# A nanobody against a DUF403 domain-containing protein

The binder covers a mostly helical surface, with both hydrophobic and charged side chains, on a DUF403 domain-containing protein from an unclassified Aureimonas. All structures and binding effects described here are computed rather than measured.

Target sequence: MTKVMEFAAERDLLHRVHTDLAVARTTNDYDGIKEAVDDLEMIVQHTSFPLLRHRAQGLIARAFDPHDS

Starting nanobody: QVQLVESGGGSVQAGGSLRLSCAASGSTISDYTMAWFRQAPGKGREGVAVINGFNYYADAVKGRFTISQDNAKNTLYLQMNSLKPEDTAMYYCAASRRAGLSSRGFEAGRYDYWGQGTQVTVSS

Structure prediction before any mutation:
């Protein structure tokens, strides 16, 4: 597998987790938010791509912020 | 709903290899977190490997087992090399709709869909 294919798979995973987080936030599903944060932390721990790590960290930092959309 | 059917199990001598397959139908496995679990007689079901953009392995199988999937064939694989008698178990394919998993990816309760299992027996 090439680096391009690895990046795309991890980016798609991050997108799915971001979507799960957004749905949980809009529906006030606190347990869903906590699970999405756990998944984002797994991405942070395992990704070799700094762009994806930075994006995941940003989502974690704002996951429980009531003024963030 | 996704339906999962395992195959490729059998008996093999220690040091041997097997490749397990899990054919999926009803849904596209690329939309799921996929995993292999196993259950030895008298023991609980334990996670073996998970794939969801990353590959995770139980410590007991690291370096010997490889999880992979072929999205065009909608099939999950487990390549098992350097098999040991303690690898003897019923092996199960599992799927979850939730994206990305932490260490909880090895918890059987997170998986909504399961296959029937395929037996792997490793003799000394």
């Amino acid at each position: 597998m090439t680096k391009v294919m690895e990046f795309a798979a991890e980016r798609d995973l991050l997108h799915r987790v971001h979507t799960d987080l957004a749905v949980a936030r809009t529906t006030n599903d606190y347990d869903g938010i906590k699970e999405a944060v756990d998944d984002l932390e797994m991405i942070v721990q395992h990704t070799s791509f700094p762009l994806l790590r930075h994006r995941a960290q940003g989502l974690i930092a704002r996951a429980f912020d009531p003024h963030d959309s | 709903q996704v339906q999962l059917v395992e195959s490729g199990g059998g008996s093999v001598q220690a040091g041997g290899s097997l490749r397990l397959s899990c054919a999926a139908s009803g849904s596209t496995i690329s939309d799921y977190t996929m995993a292999w679990f196993r259950q030895a007689p008298g023991k609980g079901r334990e996670g073996v490997a998970v794939i969801n953009g990353f590959n995770y392995y139980a410590d007991a199988v690291k370096g010997r087992f490889t999880i992979s999937q072929d999205n065009a064939k909608n099939t999950l694989y487990l390549q098992m090399n350097s098999l040991k008698p303690e690898d003897t178990a019923m092996y199960y394919c599992a799927a979850s709709r939730r994206a990305g998993l932490s260490s909880r990816g090895f918890e059987a309760g997170r998986y909504d869909y399961w296959g029937q299992g395929t037996q792997v027996t490793v003799s000394s």

Numbering is sequential along each chain rather than by an antibody scheme. Mutations are always in the nanobody, whose binding loops are CDR1, CDR2 and CDR3. Each variant is compared with the template, the best design up to that point.

## Around the target's Leu13

Would Gly53Val, at a CDR2 glycine that grazes the target's Ala9, Glu10 and Leu13, hurt the binder's grip? No, predicted binding holds steady, and the template stays. Valine packs against those residues, but its branched bulk may offset the benefit.

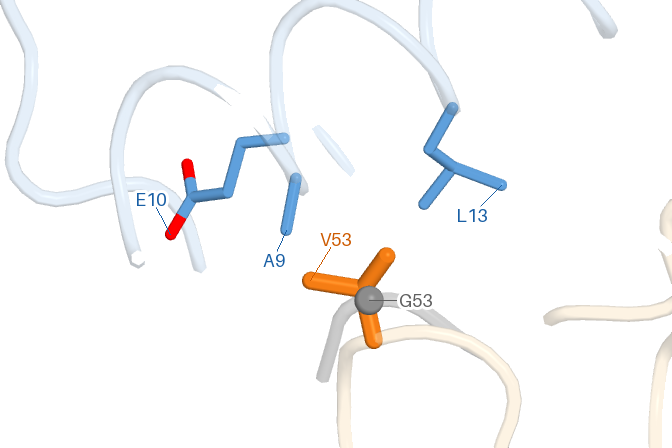
Gly53Val beside the target's Ala9, Glu10 and Leu13, with the old side chain gray, the new one orange and target residues blue. These views use one predicted model apiece and draw its polar contacts as dashes; a bond that most other predictions lack is treated as absent in the text.

Does Gly53Ala, at the same lightly touching glycine, weaken or strengthen the grip? It is predicted to strengthen it, and this variant becomes the template. Alanine also packs against the target's Ala9, Glu10 and Leu13, suggesting that a methyl group is enough to fill the space.

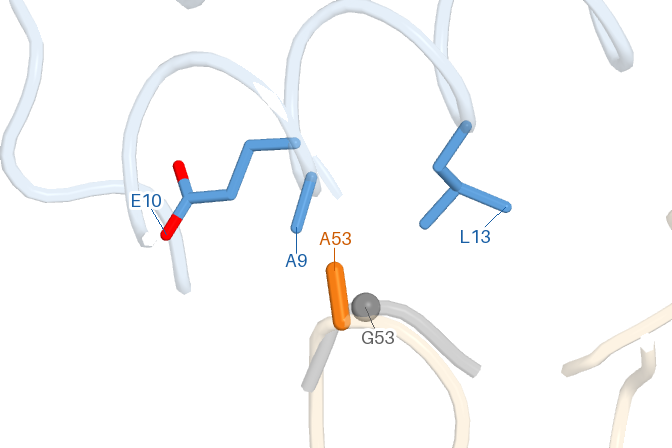
Gly53Ala with the target's Ala9, Glu10 and Leu13.

What follows from Asn52Leu with Leu101His, given that both original residues rest on the target's Leu13 and the Leu101 backbone hydrogen-bonds to its Asp39? Engagement is predicted to weaken. No reliable pose emerges, and either the lost polar group in CDR2 or the added one in CDR3 could be responsible.

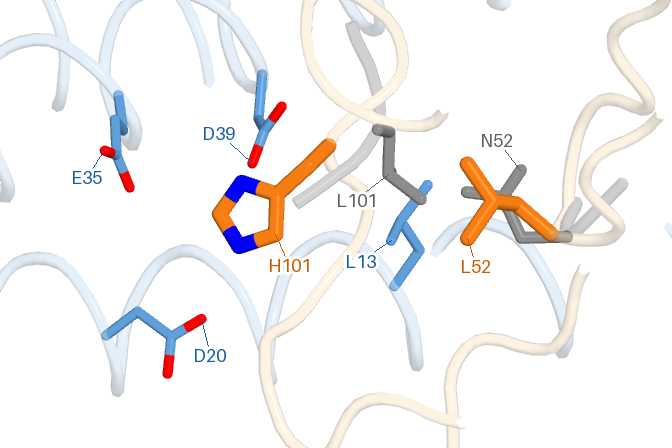
Asn52Leu and Leu101His with the target's Leu13, Asp20, Glu35 and Asp39.

Would Phe54Asp hurt the grip, replacing a CDR2 ring that lies against the target's Glu10, Leu13, Ile43, His46 and Thr47? Yes, predicted binding is far weaker. The pose is uncertain, but aspartate probably gives up extensive packing while putting a negative charge near hydrophobic side chains and the target's Glu10.

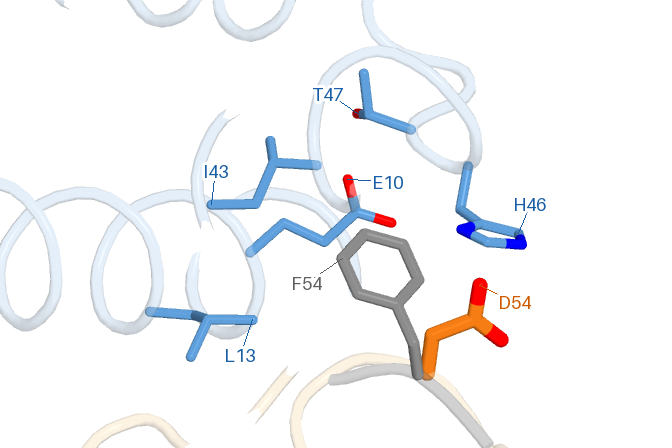
Phe54Asp with the target's Glu10, Leu13, Ile43, His46 and Thr47.

## The Met42 side and neighboring CDR2 contacts

In CDR3, Ser102 hydrogen-bonds to the target's Asp39 and touches its Met42, while Arg104 packs and forms a salt bridge with its Glu35. Does Ser102Arg with Arg104Asn weaken or strengthen the grip? It is predicted to weaken it. With no dependable pose, crowding at 102 and loss of the salt bridge both remain possible causes.

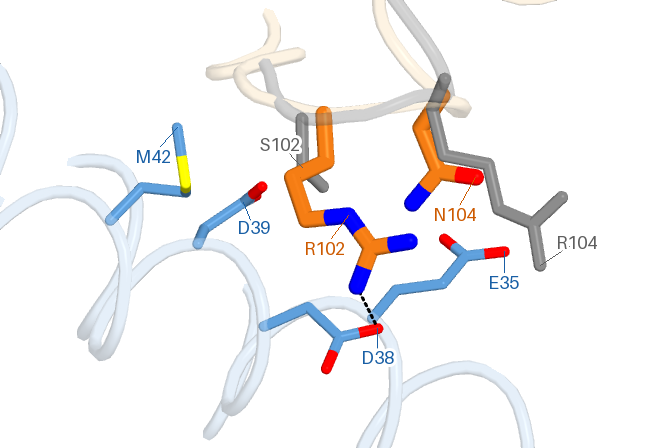
Ser102Arg and Arg104Asn with the target's Glu35, Asp38, Asp39 and Met42.

What does Asn52Met do to engagement, given that the asparagine sits against the target's Leu13? The modelled engagement is weaker, and the binder's placement is unclear. A longer, nonpolar side chain may suit this spot poorly, with the target's charged Arg16 nearby.

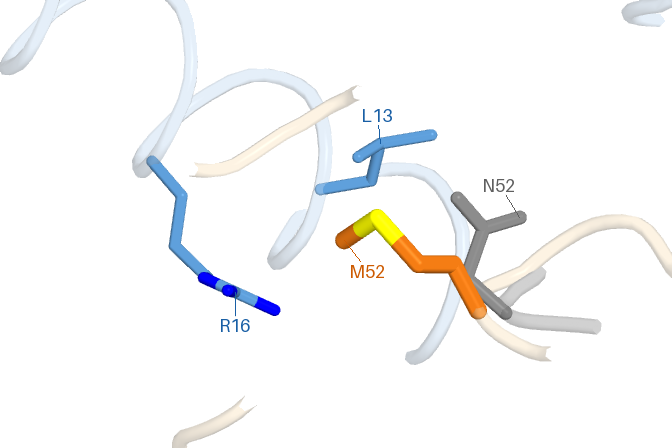
Asn52Met with the target's Leu13 and Arg16.

Would Phe54Leu hurt the grip that the ring has on the target's Glu10, Leu13, Ile43, His46 and Thr47? Yes, binding is expected to weaken, though less than with aspartate. The pose is unresolved, but hydrophobicity alone seems insufficient: the broad, flat ring probably matters too.

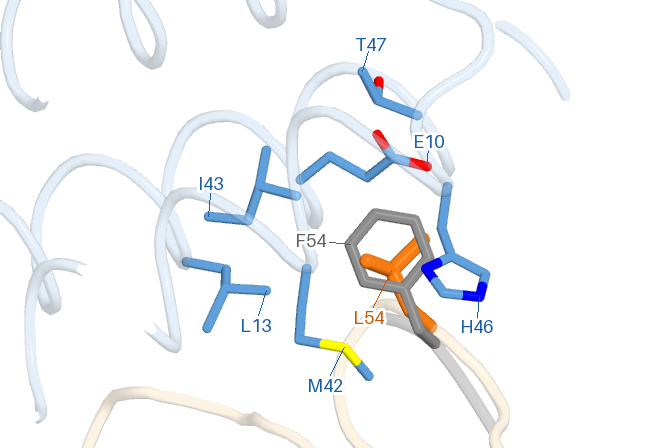
Phe54Leu with the target's Glu10, Leu13, Met42, Ile43, His46 and Thr47.

Does Ser102Gly, removing the side chain that meets the target's Asp39 and Met42, weaken or strengthen the grip? Neither: the predicted grip is essentially unchanged, and the template stays. Glycine loses the hydrogen bonds and only brushes Met42. The binder's Tyr56 also leaves Met42, and its Arg104 loses the bridge to the target's Glu35. The contacts do not explain why these losses cost so little.

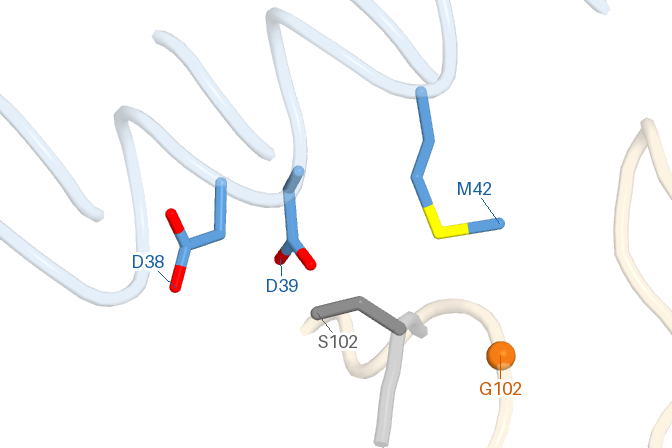
Ser102Gly with the target's Asp38, Asp39 and Met42.

## The CDR3 loop and position 53

What follows from Ala53Gly with Arg110Lys, where the alanine packs against the target's Ala9, Glu10 and Leu13 and the CDR3 arginine pairs with its Glu35? Predicted engagement is weaker, with no trustworthy pose. Lysine keeps the charge, so undoing the helpful alanine is the likelier cause, although this pair cannot separate them.

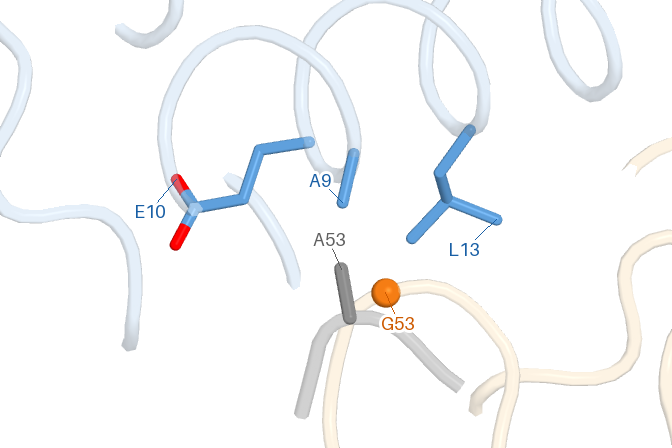
Ala53Gly with the target's Ala9, Glu10 and Leu13.

Would Ala53Arg with Ala99Ser hurt the grip, given that Ala53 meets the target's Ala9, Glu10 and Leu13, and Ala99 in CDR3 its Arg16 and Val17? Yes, predicted binding is far weaker, and the binder cannot be placed reliably. Arginine may overfill its site, and serine may disturb nonpolar packing.

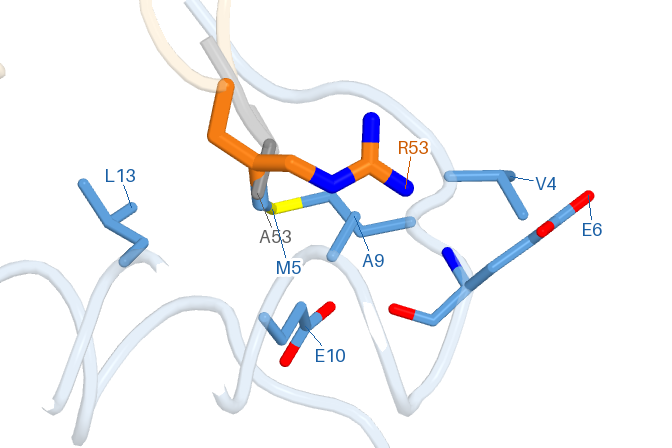
Ala53Arg with the target's Val4, Met5, Glu6, Ala9, Glu10 and Leu13.

Does Arg110Gly, removing a salt bridge to the target's Glu35, weaken or strengthen the grip? Neither: the computed grip is about the same, and the template stays. Glycine makes no lasting contact, but the binder's Arg98 now pairs with Glu35, which may compensate.

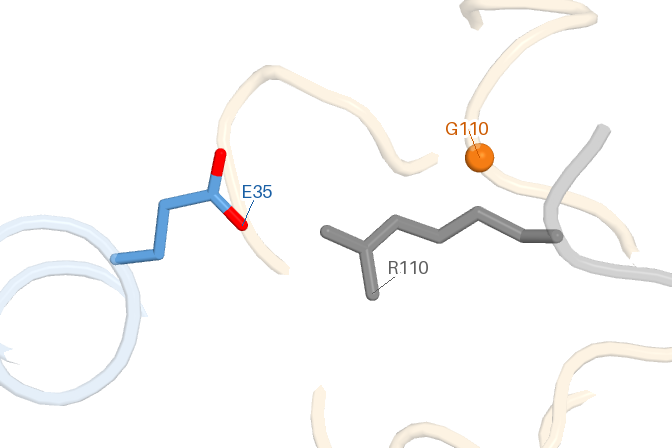
Arg110Gly with the target's Glu35.

What does Ala99Glu with Arg104Asn do to engagement, when the alanine rests on the target's Arg16 and Val17 and the arginine pairs with its Glu35? Engagement is expected to weaken, and the pose is doubtful. Both mutations make CDR3 more negative, which probably suits the target's nearby acidic residues poorly.

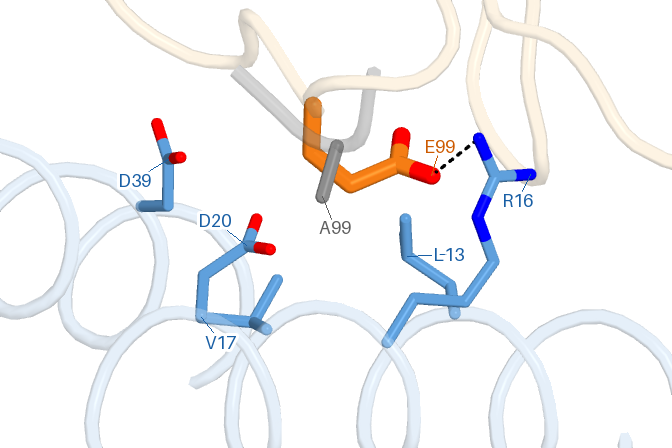
Ala99Glu with the target's Leu13, Arg16, Val17, Asp20 and Asp39.

Would Ala53Gly with Gly100Pro hurt the grip, where Ala53 packs against the target's Ala9, Glu10 and Leu13 and Gly100 in CDR3 skims its Asp39? Yes, modelled binding weakens, without a settled pose. Losing the methyl group could be enough, so proline's own effect is unknown.

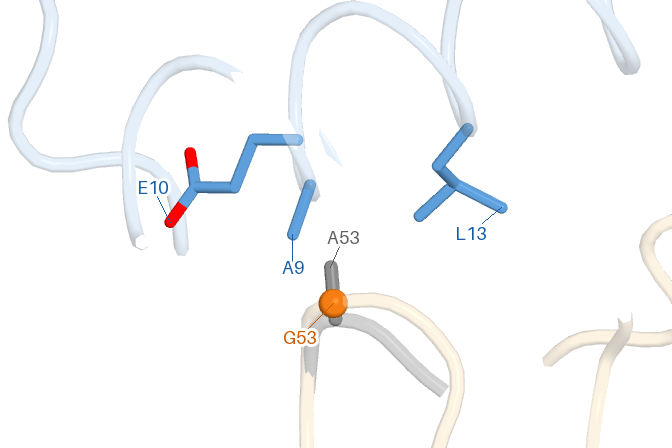
Ala53Gly with the target's Ala9, Glu10 and Leu13.

Does Ala53Leu with Gly100Ser, changing those same contacts, weaken or strengthen the grip? It is predicted to weaken it, leaving the placement uncertain. An oversized leucine would fit the pattern at position 53, though serine may contribute.

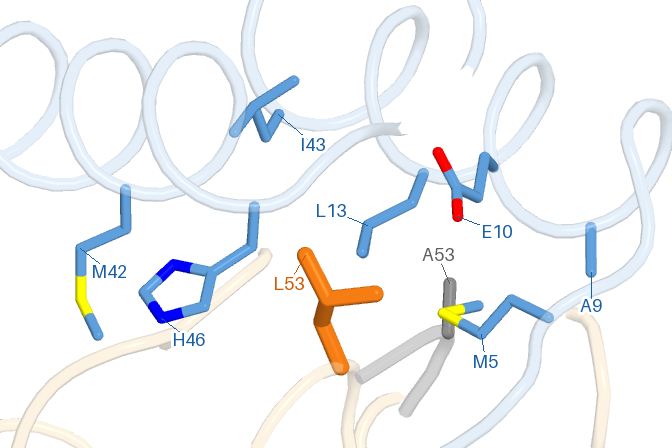
Ala53Leu with the target's Met5, Ala9, Glu10, Leu13, Met42, Ile43 and His46.

## The loops facing Leu13, Arg16 and Met42

What follows from Asn52Trp, at the asparagine lying against the target's Leu13? Predicted engagement is weaker, and no clear pose forms. Like methionine and leucine, tryptophan is larger and more hydrophobic than asparagine, so the site seems to prefer something compact and polar.

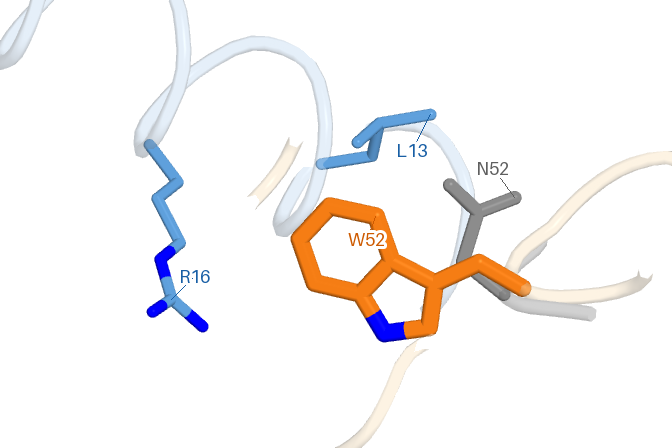
Asn52Trp with the target's Leu13 and Arg16.

Would Tyr56Phe with Gly100Leu hurt the grip, given that the CDR2 tyrosine rests on the target's Met42 and the glycine grazes its Asp39? No, binding is predicted to improve, and both mutations enter the template. Phe56 packs against the target's Met42 and His46, while Leu100 still only skims Asp39. The binder's Arg97 gains a backbone hydrogen bond with the target's Arg16. Dropping the hydroxyl may let the ring settle better, or leucine may steady CDR3; neither is tested alone.

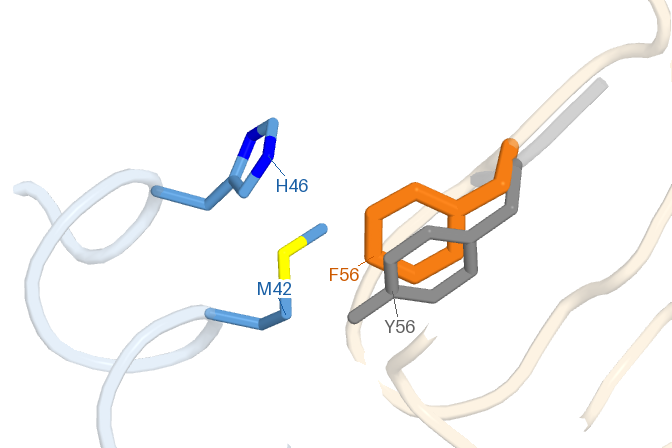
Tyr56Phe with the target's Met42 and His46.

Does Asn52Asp, at the same contact with the target's Leu13, weaken or strengthen the grip? It is predicted to strengthen it, giving a new template. Asp52 forms a salt bridge with the target's Arg16, and the binder's Arg98 now packs against the target's Asp20. The binder's Arg97 and Arg98 lose backbone hydrogen bonds with Arg16, and its Arg104 loses a bridge to the target's Asp38. Adding a complementary charge without adding bulk apparently outweighs those losses.

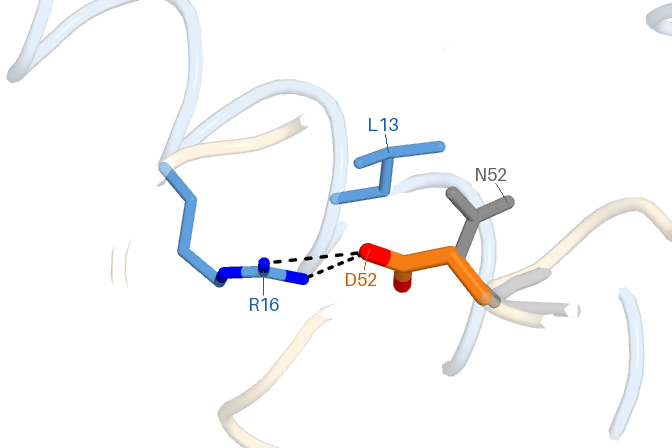
Asn52Asp with the target's Leu13 and Arg16.

In CDR1, Asp31 brushes the target's Arg16, while Ala99 now only lightly touches the target's Leu13, Arg16, Val17, Asp20 and Asp39. What does Asp31Thr with Ala99Pro do to engagement? Predicted engagement is stronger, and both join the template. Thr31 makes a backbone hydrogen bond with Arg16, and Pro99 packs against Leu13, Arg16 and Val17. The binder's Asp52 gains packing with Leu13, while its Arg98 stops packing against Asp20. Proline may supply nonpolar surface and stiffen the loop, but the gain belongs to the pair.

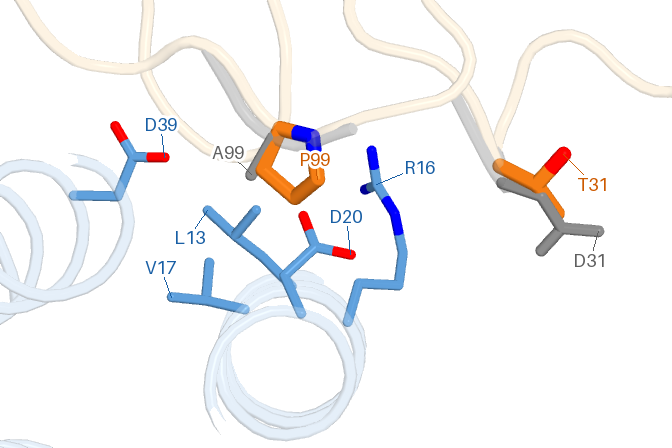
Asp31Thr and Ala99Pro with the target's Leu13, Arg16, Val17, Asp20 and Asp39.

Would Tyr32His, at a CDR1 ring that just reaches the target's Arg16, hurt the grip? No, predicted binding holds steady, and the template stays. Histidine makes similarly faint contact, suggesting that neither ring contributes much.

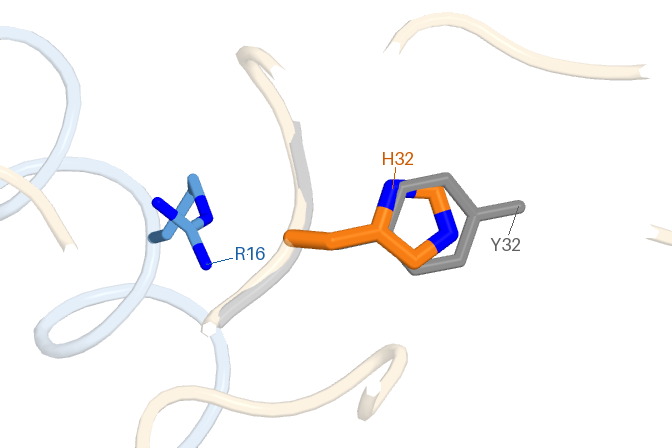
Tyr32His with the target's Arg16.

## The whole interface

The best design carries Asp31Thr, Asn52Asp, Gly53Ala, Tyr56Phe, Ala99Pro and Gly100Leu. It is predicted to bind far better than the starting nanobody, with a confidently modelled interface.

Final nanobody: QVQLVESGGGSVQAGGSLRLSCAASGSTISTYTMAWFRQAPGKGREGVAVIDAFNFYADAVKGRFTISQDNAKNTLYLQMNSLKPEDTAMYYCAASRRPLLSSRGFEAGRYDYWGQGTQVTVSS

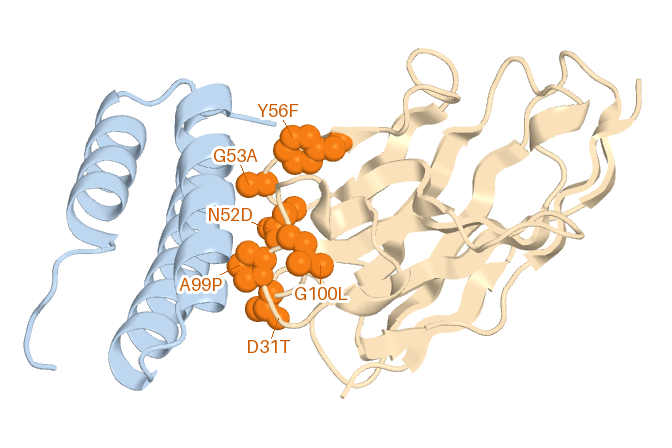
The final complex, with the target pale blue, the binder pale orange and side chains that differ from the start as orange spheres.

The predictions favor close packing around the target's Leu13 and Ile43. The binder does best with phenylalanine at 54 and a small alanine at 53, while its Leu101 covers the target's Leu13, Asp39, Met42 and Ile43. Phe56 against the target's Met42 and His46, and Pro99 against its Leu13, Arg16 and Val17, extend this packing, although each arrives with a second mutation.

They also favor complementary charges. A short acidic side chain at binder position 52 meets the target's Arg16, which also makes a backbone hydrogen bond with the binder's Thr31. The binder's Arg98, Arg104 and Arg110 pair with the target's Asp20, Asp39 and Glu35, respectively. Arg110 appears dispensable, and positions 32 and 102 tolerate some change.

The predictions argue against large hydrophobic residues at 52 and against trading the ring at 54 for leucine or aspartate. On the less certain evidence of paired mutations, they also discourage long side chains at 53, polar ones at 99 or 101, and loss of the positive charge at 104.